# Fitting a minibinder to a HicA family toxin

How do you bind a surface where charged side chains, greasy side chains and exposed backbone lie side by side? Covering the greasy parts is favorable, but every polar group pulled out of water needs a new partner. That was the problem posed by our target, a bacterial addiction module toxin of the HicA family.

Here was the target: MPPVPVLKPREVIKAFERLGWEVARQRGSHIILTRRGHLATPSVPDHPEVARGTLRSLIARAGITVDEFLKTLEK

And here was the starting design, a three-helix minibinder of 72 residues: MLENITREEIQDILIFLEIVEHAYYEARERGGDVRREVREAYRREFSELSERVRRIYEKNRRFFYRLFRALQ

In silico complex, binder last:
Amino acid sequence: MPPVPVLKPREVIKAFERLGWEVARQRGSHIILTRRGHLATPSVPDHPEVARGTLRSLIARAGITVDEFLKTLEK
Amino acid sequence: MLENITREEIQDILIFLEIVEHAYYEARERGGDVRREVREAYRREFSELSERVRRIYEKNRRFFYRLFRALQ
């Protein structure tokens, strides 16, 4: 499996917004995303950088593949 | 047994588990003290749950771990 990139929180959030997720609220240092019809709520850490393992976990919780996510970044 | 739990309360538990998991990845990638950082994240995030939600999680930990993993 290719490694996921290291991204800033804004880049991660923008990618998820393109996929139909919305910022719902912030919980401490985490920005909570929701999408109608999904129980999962990817929680993006508002840190200087989002760790690769964290990003992989967020992608999996959104129910998409790494490839699908990476294509969203190319826009 | 979980009849009275709300969707929002379930999501709060799942967010709690997710944030603790993120602390693990961040500490590991930074070369930090993984055990201490995960423990601190757990304590902080657990304390932010309501007393009702904390009790529900404590009584049903296996169920919530299974649900959390199923969403990966």
């Amino acid at each position: 499996m290719p490694p996921v990139p290291v991204l800033k929180p804004r880049e991660v959030i923008k990618a998820f917004e393109r996929l139909g997720w919305e910022v719902a609220r912030q919980r401490g240092s985490h920005i909570i995303l929701t999408r109608r019809g999904h129980l999962a709520t990817p929680s993006v850490p508002d840190h200087p950088e989002v760790a690769r393992g964290t990003l992989r976990s967020l992608i999996a919780r959104a129910g998409i593949t790494v490839d699908e996510f990476l294509k969203t970044l190319e826009k | 047994m979980l009849e009275n739990i709300t969707r929002e309360e379930i999501q709060d538990i799942l967010i709690f588990l997710e944030i603790v998991e993120h602390a693990y990845y961040e500490a590991r990638e930074r070369g930090g003290d993984v055990r201490r950082e995960v423990r601190e994240a757990y304590r902080r995030e657990f304390s932010e749950l309501s007393e009702r939600v904390r009790r529900i999680y404590e009584k049903n930990r296996r169920f919530f771990y299974r649900l959390f993993r199923a969403l990966q």

Every structure and binding change I'll describe was computed, not measured in the lab. Each mutant was made from, and compared with, the best design so far, which I'll call the parent sequence.

## E18G, H22N and Y57F

The thing to know about E to G at position 18, H to N at position 22 and Y to F at position 57 is that together they left the predicted interaction about the same.

On the binder's first helix, E18 had hydrogen-bonded to target S43 and formed a salt bridge with target R61. Glycine gave that up. But N22 kept histidine's bond to the target's S43 backbone and added bonds to its H30 and R61, perhaps compensating. Position 57, on the third helix, made no lasting contact. The parent sequence stayed.

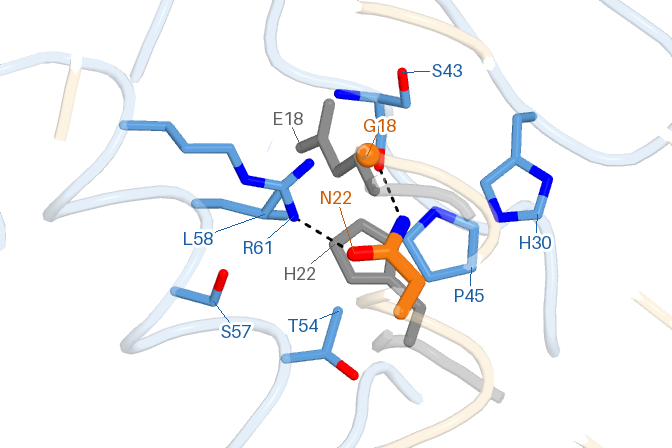
E to G at position 18 and H to N at position 22, with old side chains gray, new ones orange and target residues, including H30, S43 and R61, blue. The close-ups each come from a single predicted structure, whose polar contacts are dashed; the description keeps to bonds found in a majority of the models.

## R7Y and F16Q

I'd call R to Y at position 7 with F to Q at position 16 a loser for predicted binding, and it was dropped.

Locally, these first-helix edits explained little. Y7 kept arginine's contacts with target H38 and L39, even adding a hydrogen bond, and position 16 only grazed target R27 either way. The cost may have come elsewhere: binder Q11 stopped resting against target L39, and binder E18 lost its salt bridge.

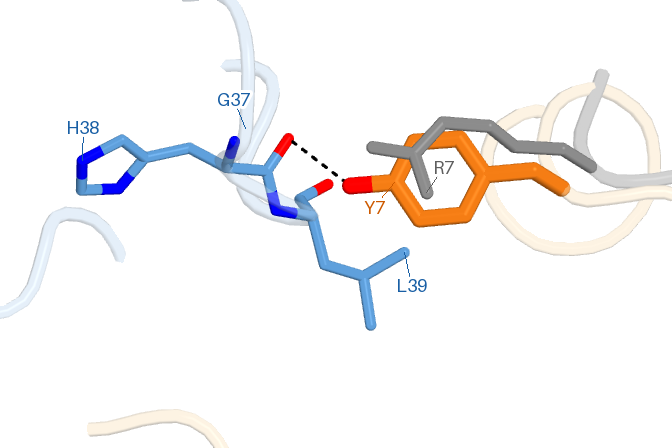
R to Y at position 7, beside target G37, H38 and L39.

## I19T, E26L and Q72Y

Against the parent sequence, I to T at position 19, E to L at position 26 and Q to Y at position 72 likely lost on predicted binding, and heavily.

Binder I19 had leaned on target H30, E26 had hydrogen-bonded to target H47, and the terminal Q72 had touched target R61. This discarded mutant could not be placed reliably on the target, so I can't say which edit mattered.

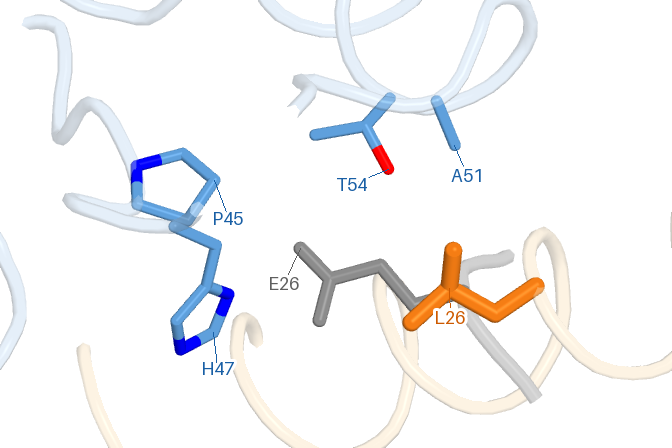
E to L at position 26, with target P45, H47, A51 and T54.

## E18Y and L49Q

E to Y at position 18 with L to Q at position 49 greatly weakened predicted binding and was not kept.

Y18 lay against target R61, but lacked the salt bridge and both hydrogen bonds to target S43. I suspect the ring was too bulky here, since contacts also vanished toward both ends of the first helix. Position 49, in a binder loop, only skimmed target R27 before and after.

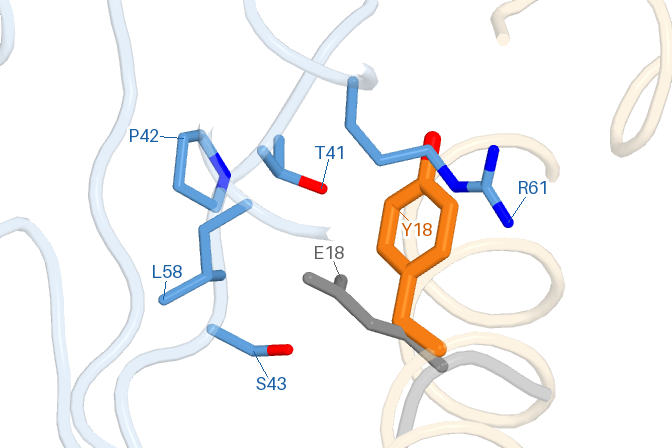
E to Y at position 18, near target S43, L58 and R61.

## Q11M and Q72Y

In this model, Q to M at position 11 with Q to Y at position 72 appeared to leave the binder much worse at binding, so the parent sequence stood.

Q11, on the first helix, had hydrogen-bonded to the backbone of target L39, which methionine's side chain cannot do. Binder positions 7, 11, 14 and 67 all lost their packing against that leucine, suggesting that the bond had held a small cluster together. Y72 still touched target R61, though it may share the blame.

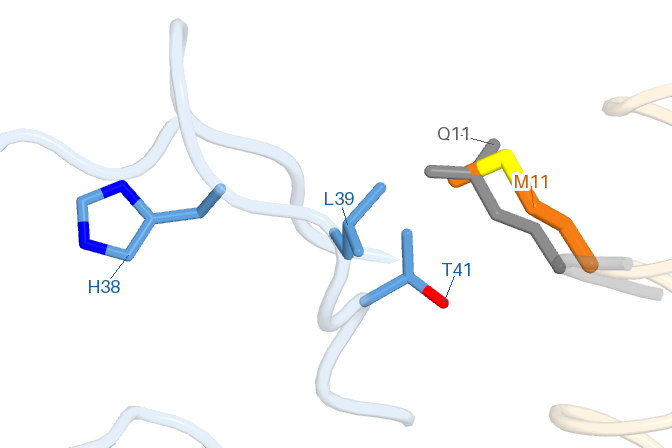
Q to M at position 11, beside target H38, L39 and T41.

## E18M and Q72L

What E to M at position 18 with Q to L at position 72 did to predicted binding was reduce it.

M18 still fitted against target P42, S43 and R61, but without glutamate's hydrogen bonds or charge. L72 gained contacts with target L39 and G63, while binder D12 lost its salt bridge to target R27. Covering a serine without offering it a partner may have been costly. Neither edit went forward.

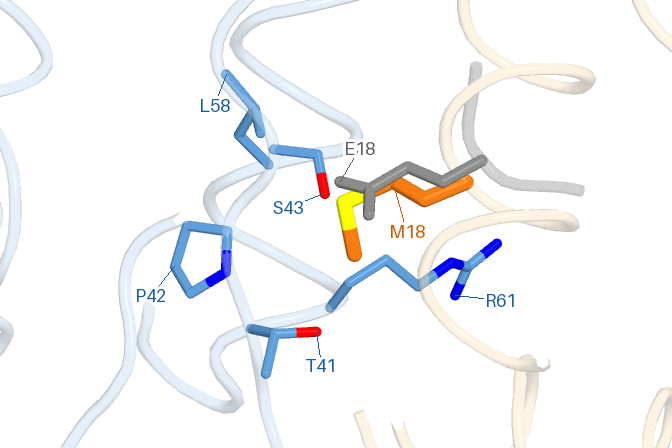
E to M at position 18, near target P42, S43 and R61.

## E18N and L71E

The thing to know about E to N at position 18 with L to E at position 71 is that it left the modelled interaction essentially alone.

The shorter N18 hardly reached target S43 or R61, and E71, in the binder's tail, gave up leucine's contacts with target L39 and A40. Binder E45 gained a backbone hydrogen bond with target R27, but the contacts don't really explain the tie. The parent sequence remained.

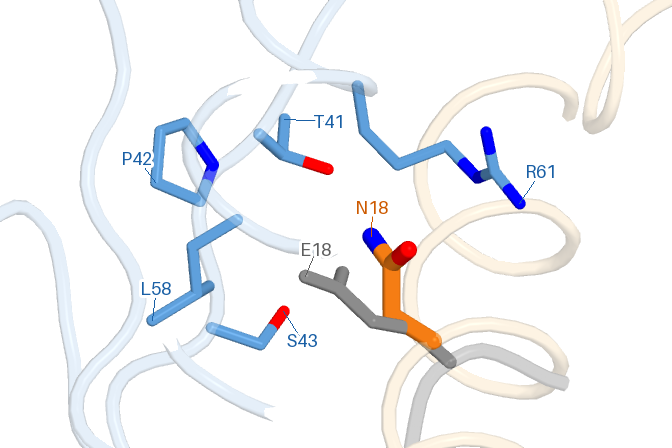
E to N at position 18, near target T41, S43 and R61.

## R7V and H22Y

I'd call R to V at position 7 with H to Y at position 22 a predicted loser for binding.

Valine lost arginine's hydrogen bond to the target's H38 backbone. Y22 spread over target S43, T54, S57 and L58, but lost histidine's bond to the S43 backbone. Each edit thus removed a partner for the target's main chain, a plausible cost, and both were set aside.

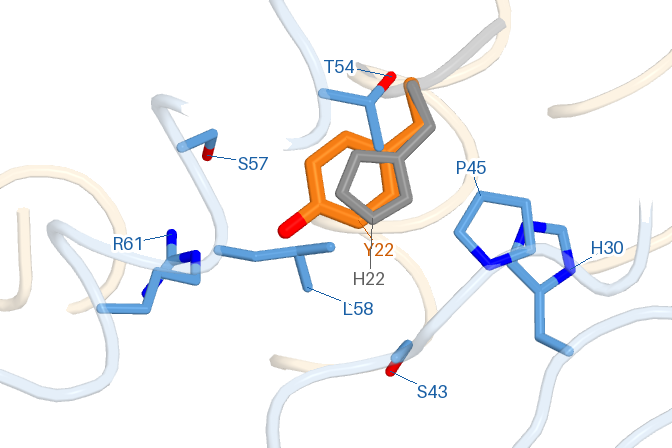
H to Y at position 22, among target S43, T54, S57 and L58.

## D12E, Y25F and R30Y

Against the parent sequence, D to E at position 12, Y to F at position 25 and R to Y at position 30 likely won on predicted binding.

All three sat on the first helix. E12 preserved the salt bridges to target R25 and R27. F25 covered target G53, where the absent side chain leaves room for a ring, and also reached target T54. Y30 hydrogen-bonded to target E49 and rested on target A51, whereas arginine had made no stable contact. I can't divide the credit, and all three entered the parent sequence.

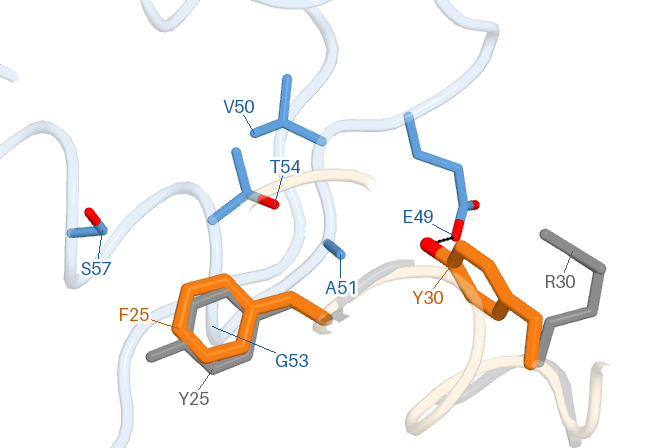
Y to F at position 25 and R to Y at position 30, with target E49, A51, G53 and T54.

## H22N and V53L

H to N at position 22 with V to L at position 53 strengthened predicted binding.

The smaller N22 retained histidine's hydrogen bonds to target H30 and the S43 backbone. One helical turn away, binder E18 reached target L58 and recovered the salt bridge to target R61 that the previous step had cost, perhaps because it had more room. L53, on the third helix, stayed off the interface but could have helped the fold. Both edits were carried forward.

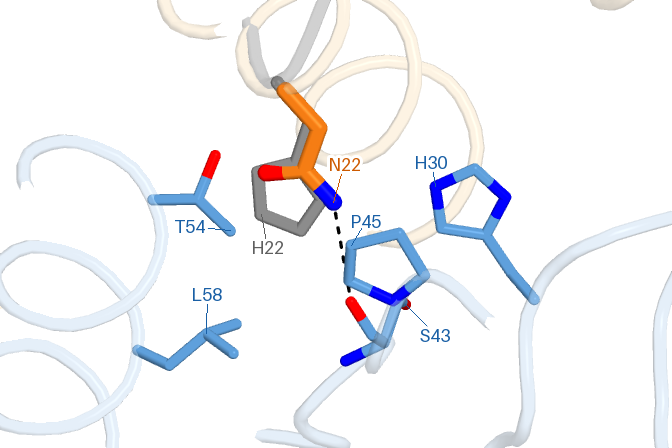
H to N at position 22, beside target H30, S43 and T54.

## F25Q and Y30I

In this model, F to Q at position 25 with Y to I at position 30 appeared to leave the binder far worse at binding.

Q25 still touched target G53 and T54, though without a broad aromatic face. I30 lost the hydrogen bond to target E49, and binder E21 let go of target S57 and R61. Losing either ring could have been responsible, and the parent sequence kept both.

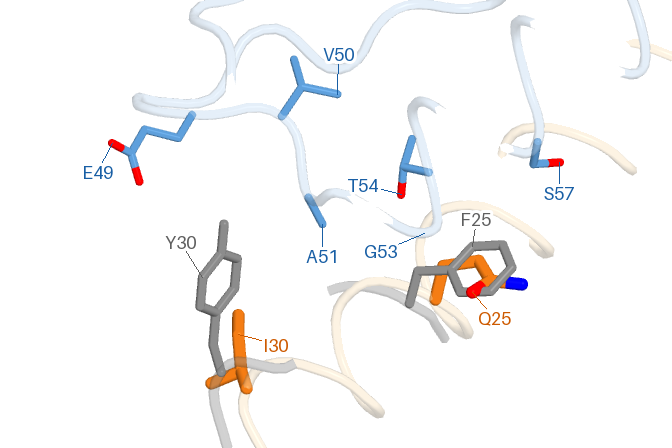
F to Q at position 25 and Y to I at position 30, with target E49, G53, T54 and S57.

## F25D and L71Q

What F to D at position 25 with L to Q at position 71 did to computed binding was reduce it sharply.

D25 remained against target G53 and T54, and Q71 made a backbone hydrogen bond with target R61 as binder F68 lost one. With contacts so similar, my inference is that partly burying a charge where a ring had been was expensive. The mutant was dropped.

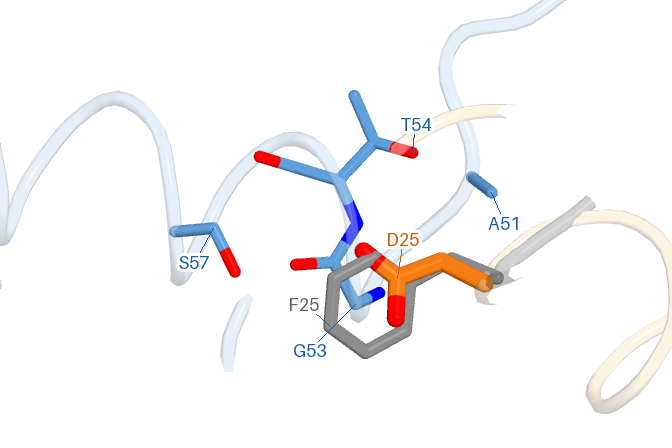
F to D at position 25, near target G53 and T54.

## F25Y and R62A

The thing to know about F to Y at position 25 with R to A at position 62 is that it hardly moved the predicted interaction.

Tyrosine covered target G53 and T54 as phenylalanine had, while position 62, on the third helix, had no regular target partner. Either ring seemed to serve, which hints that the earlier gain owed more to binder positions 12 or 30. The parent sequence was unchanged.

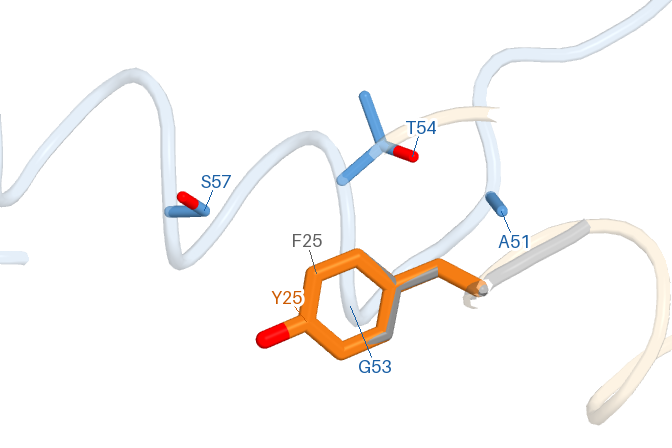
F to Y at position 25, near target G53 and T54.

## E12Y and L67E

I'd call E to Y at position 12 with L to E at position 67 a heavy loser for predicted binding.

Y12 lay against target R25 but could not replace the salt bridges to that arginine and target R27. On the third helix, E67 scarcely met target L39, which leucine had helped cover. A charge match and a hydrophobic match disappeared together, and either might explain the loss. Neither edit survived.

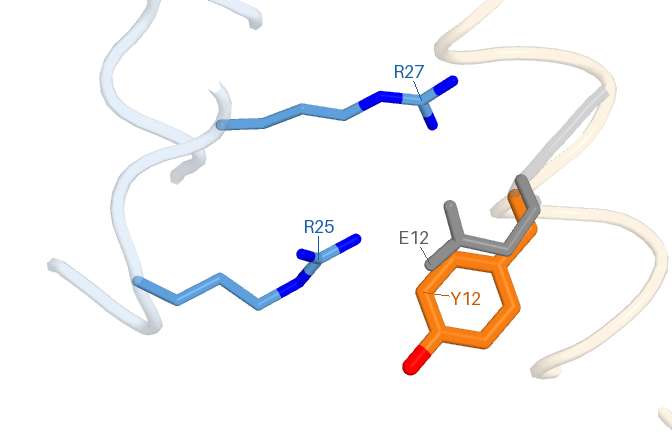
E to Y at position 12, beside target R25 and R27.

## E18Q and F46L

Against the parent sequence, E to Q at position 18 with F to L at position 46 likely won on modelled binding.

Q18 stayed against target S43 and L58, trading the salt bridge to target R61 and the bonds to S43 for a hydrogen bond to target S57. A neutral amide may be cheaper to bury, especially with binder E21 already paired with that arginine. L46, on the second helix, made no persistent target contact but may have contributed indirectly. Both joined the parent sequence.

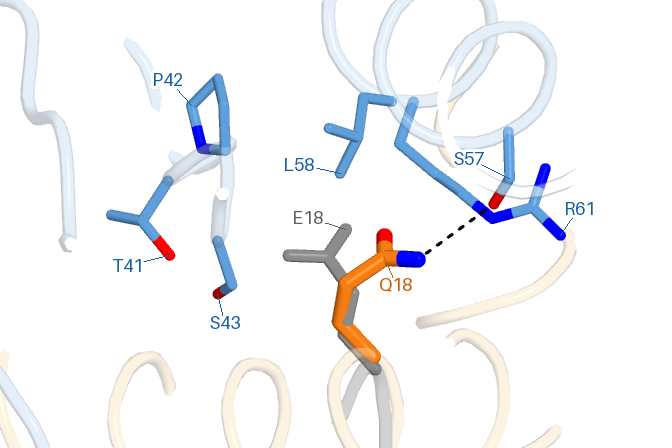
E to Q at position 18, among target S43, S57, L58 and R61.

## V34I, R62E and A70S

V to I at position 34, R to E at position 62 and A to S at position 70 left predicted binding about unchanged.

These positions on the second and third helices did not engage the target before or after, which probably explains why even a charge reversal was tolerated. None was adopted.

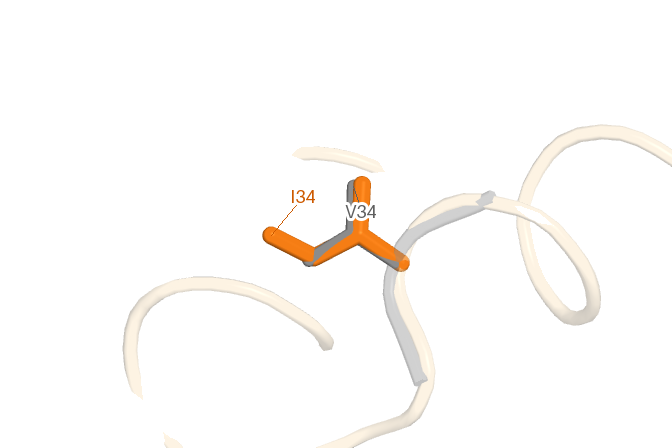
V to I at position 34, with no target residue close enough to draw.

## K59E and F63Y

In this model, K to E at position 59 with F to Y at position 63 appeared to leave the binder no better or worse at binding.

Neither third-helix position held on to the target. New contacts appeared elsewhere, including a salt bridge from binder E29 to target R52, but brought no evident benefit, and the parent sequence stood.

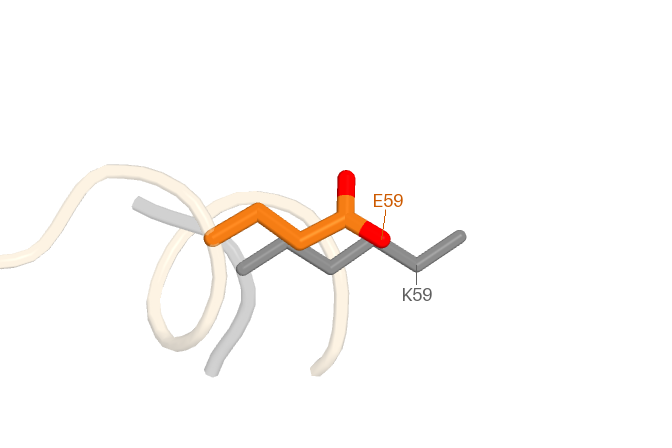
K to E at position 59, with no target residue near enough to show.

## What this target wants

The best design was the mutant that added E to Q at position 18 and F to L at position 46, having inherited E12, N22, F25, Y30 and L53. It was predicted to bind far better than the start, with a confidently modelled interface.

Here was its sequence: MLENITREEIQEILIFLQIVENAYFEAREYGGDVRREVREAYRRELSELSERLRRIYEKNRRFFYRLFRALQ

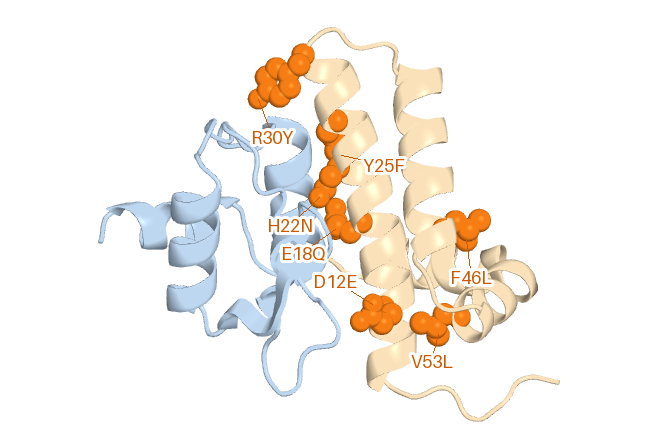
The final complex, with the target pale blue, the binder pale orange and side chains that differ from the start as orange spheres.

Because edits always came in groups, my advice on single positions is inference. The predictions favored an interface carried by the binder's first helix. At one end, they favored an acid at position 12 facing target R25 and R27, with R7 and Q11 bonding to the target's backbone at H38 and L39. Binder L14 and L67 supplied hydrophobic cover for that target leucine.

In the middle, they favored modest polar side chains: glutamine at 18, asparagine at 22, and the untouched E21 paired with target R61. At the far end, they favored an aromatic ring at 25 over target G53, and tyrosine at 30 reaching target E49.

They went against mutants with tyrosine or methionine at 18, tyrosine at 22, glutamine or aspartate at 25, or a large hydrophobic residue at 72, and against those that stripped partners from the target's backbone or uncovered its L39.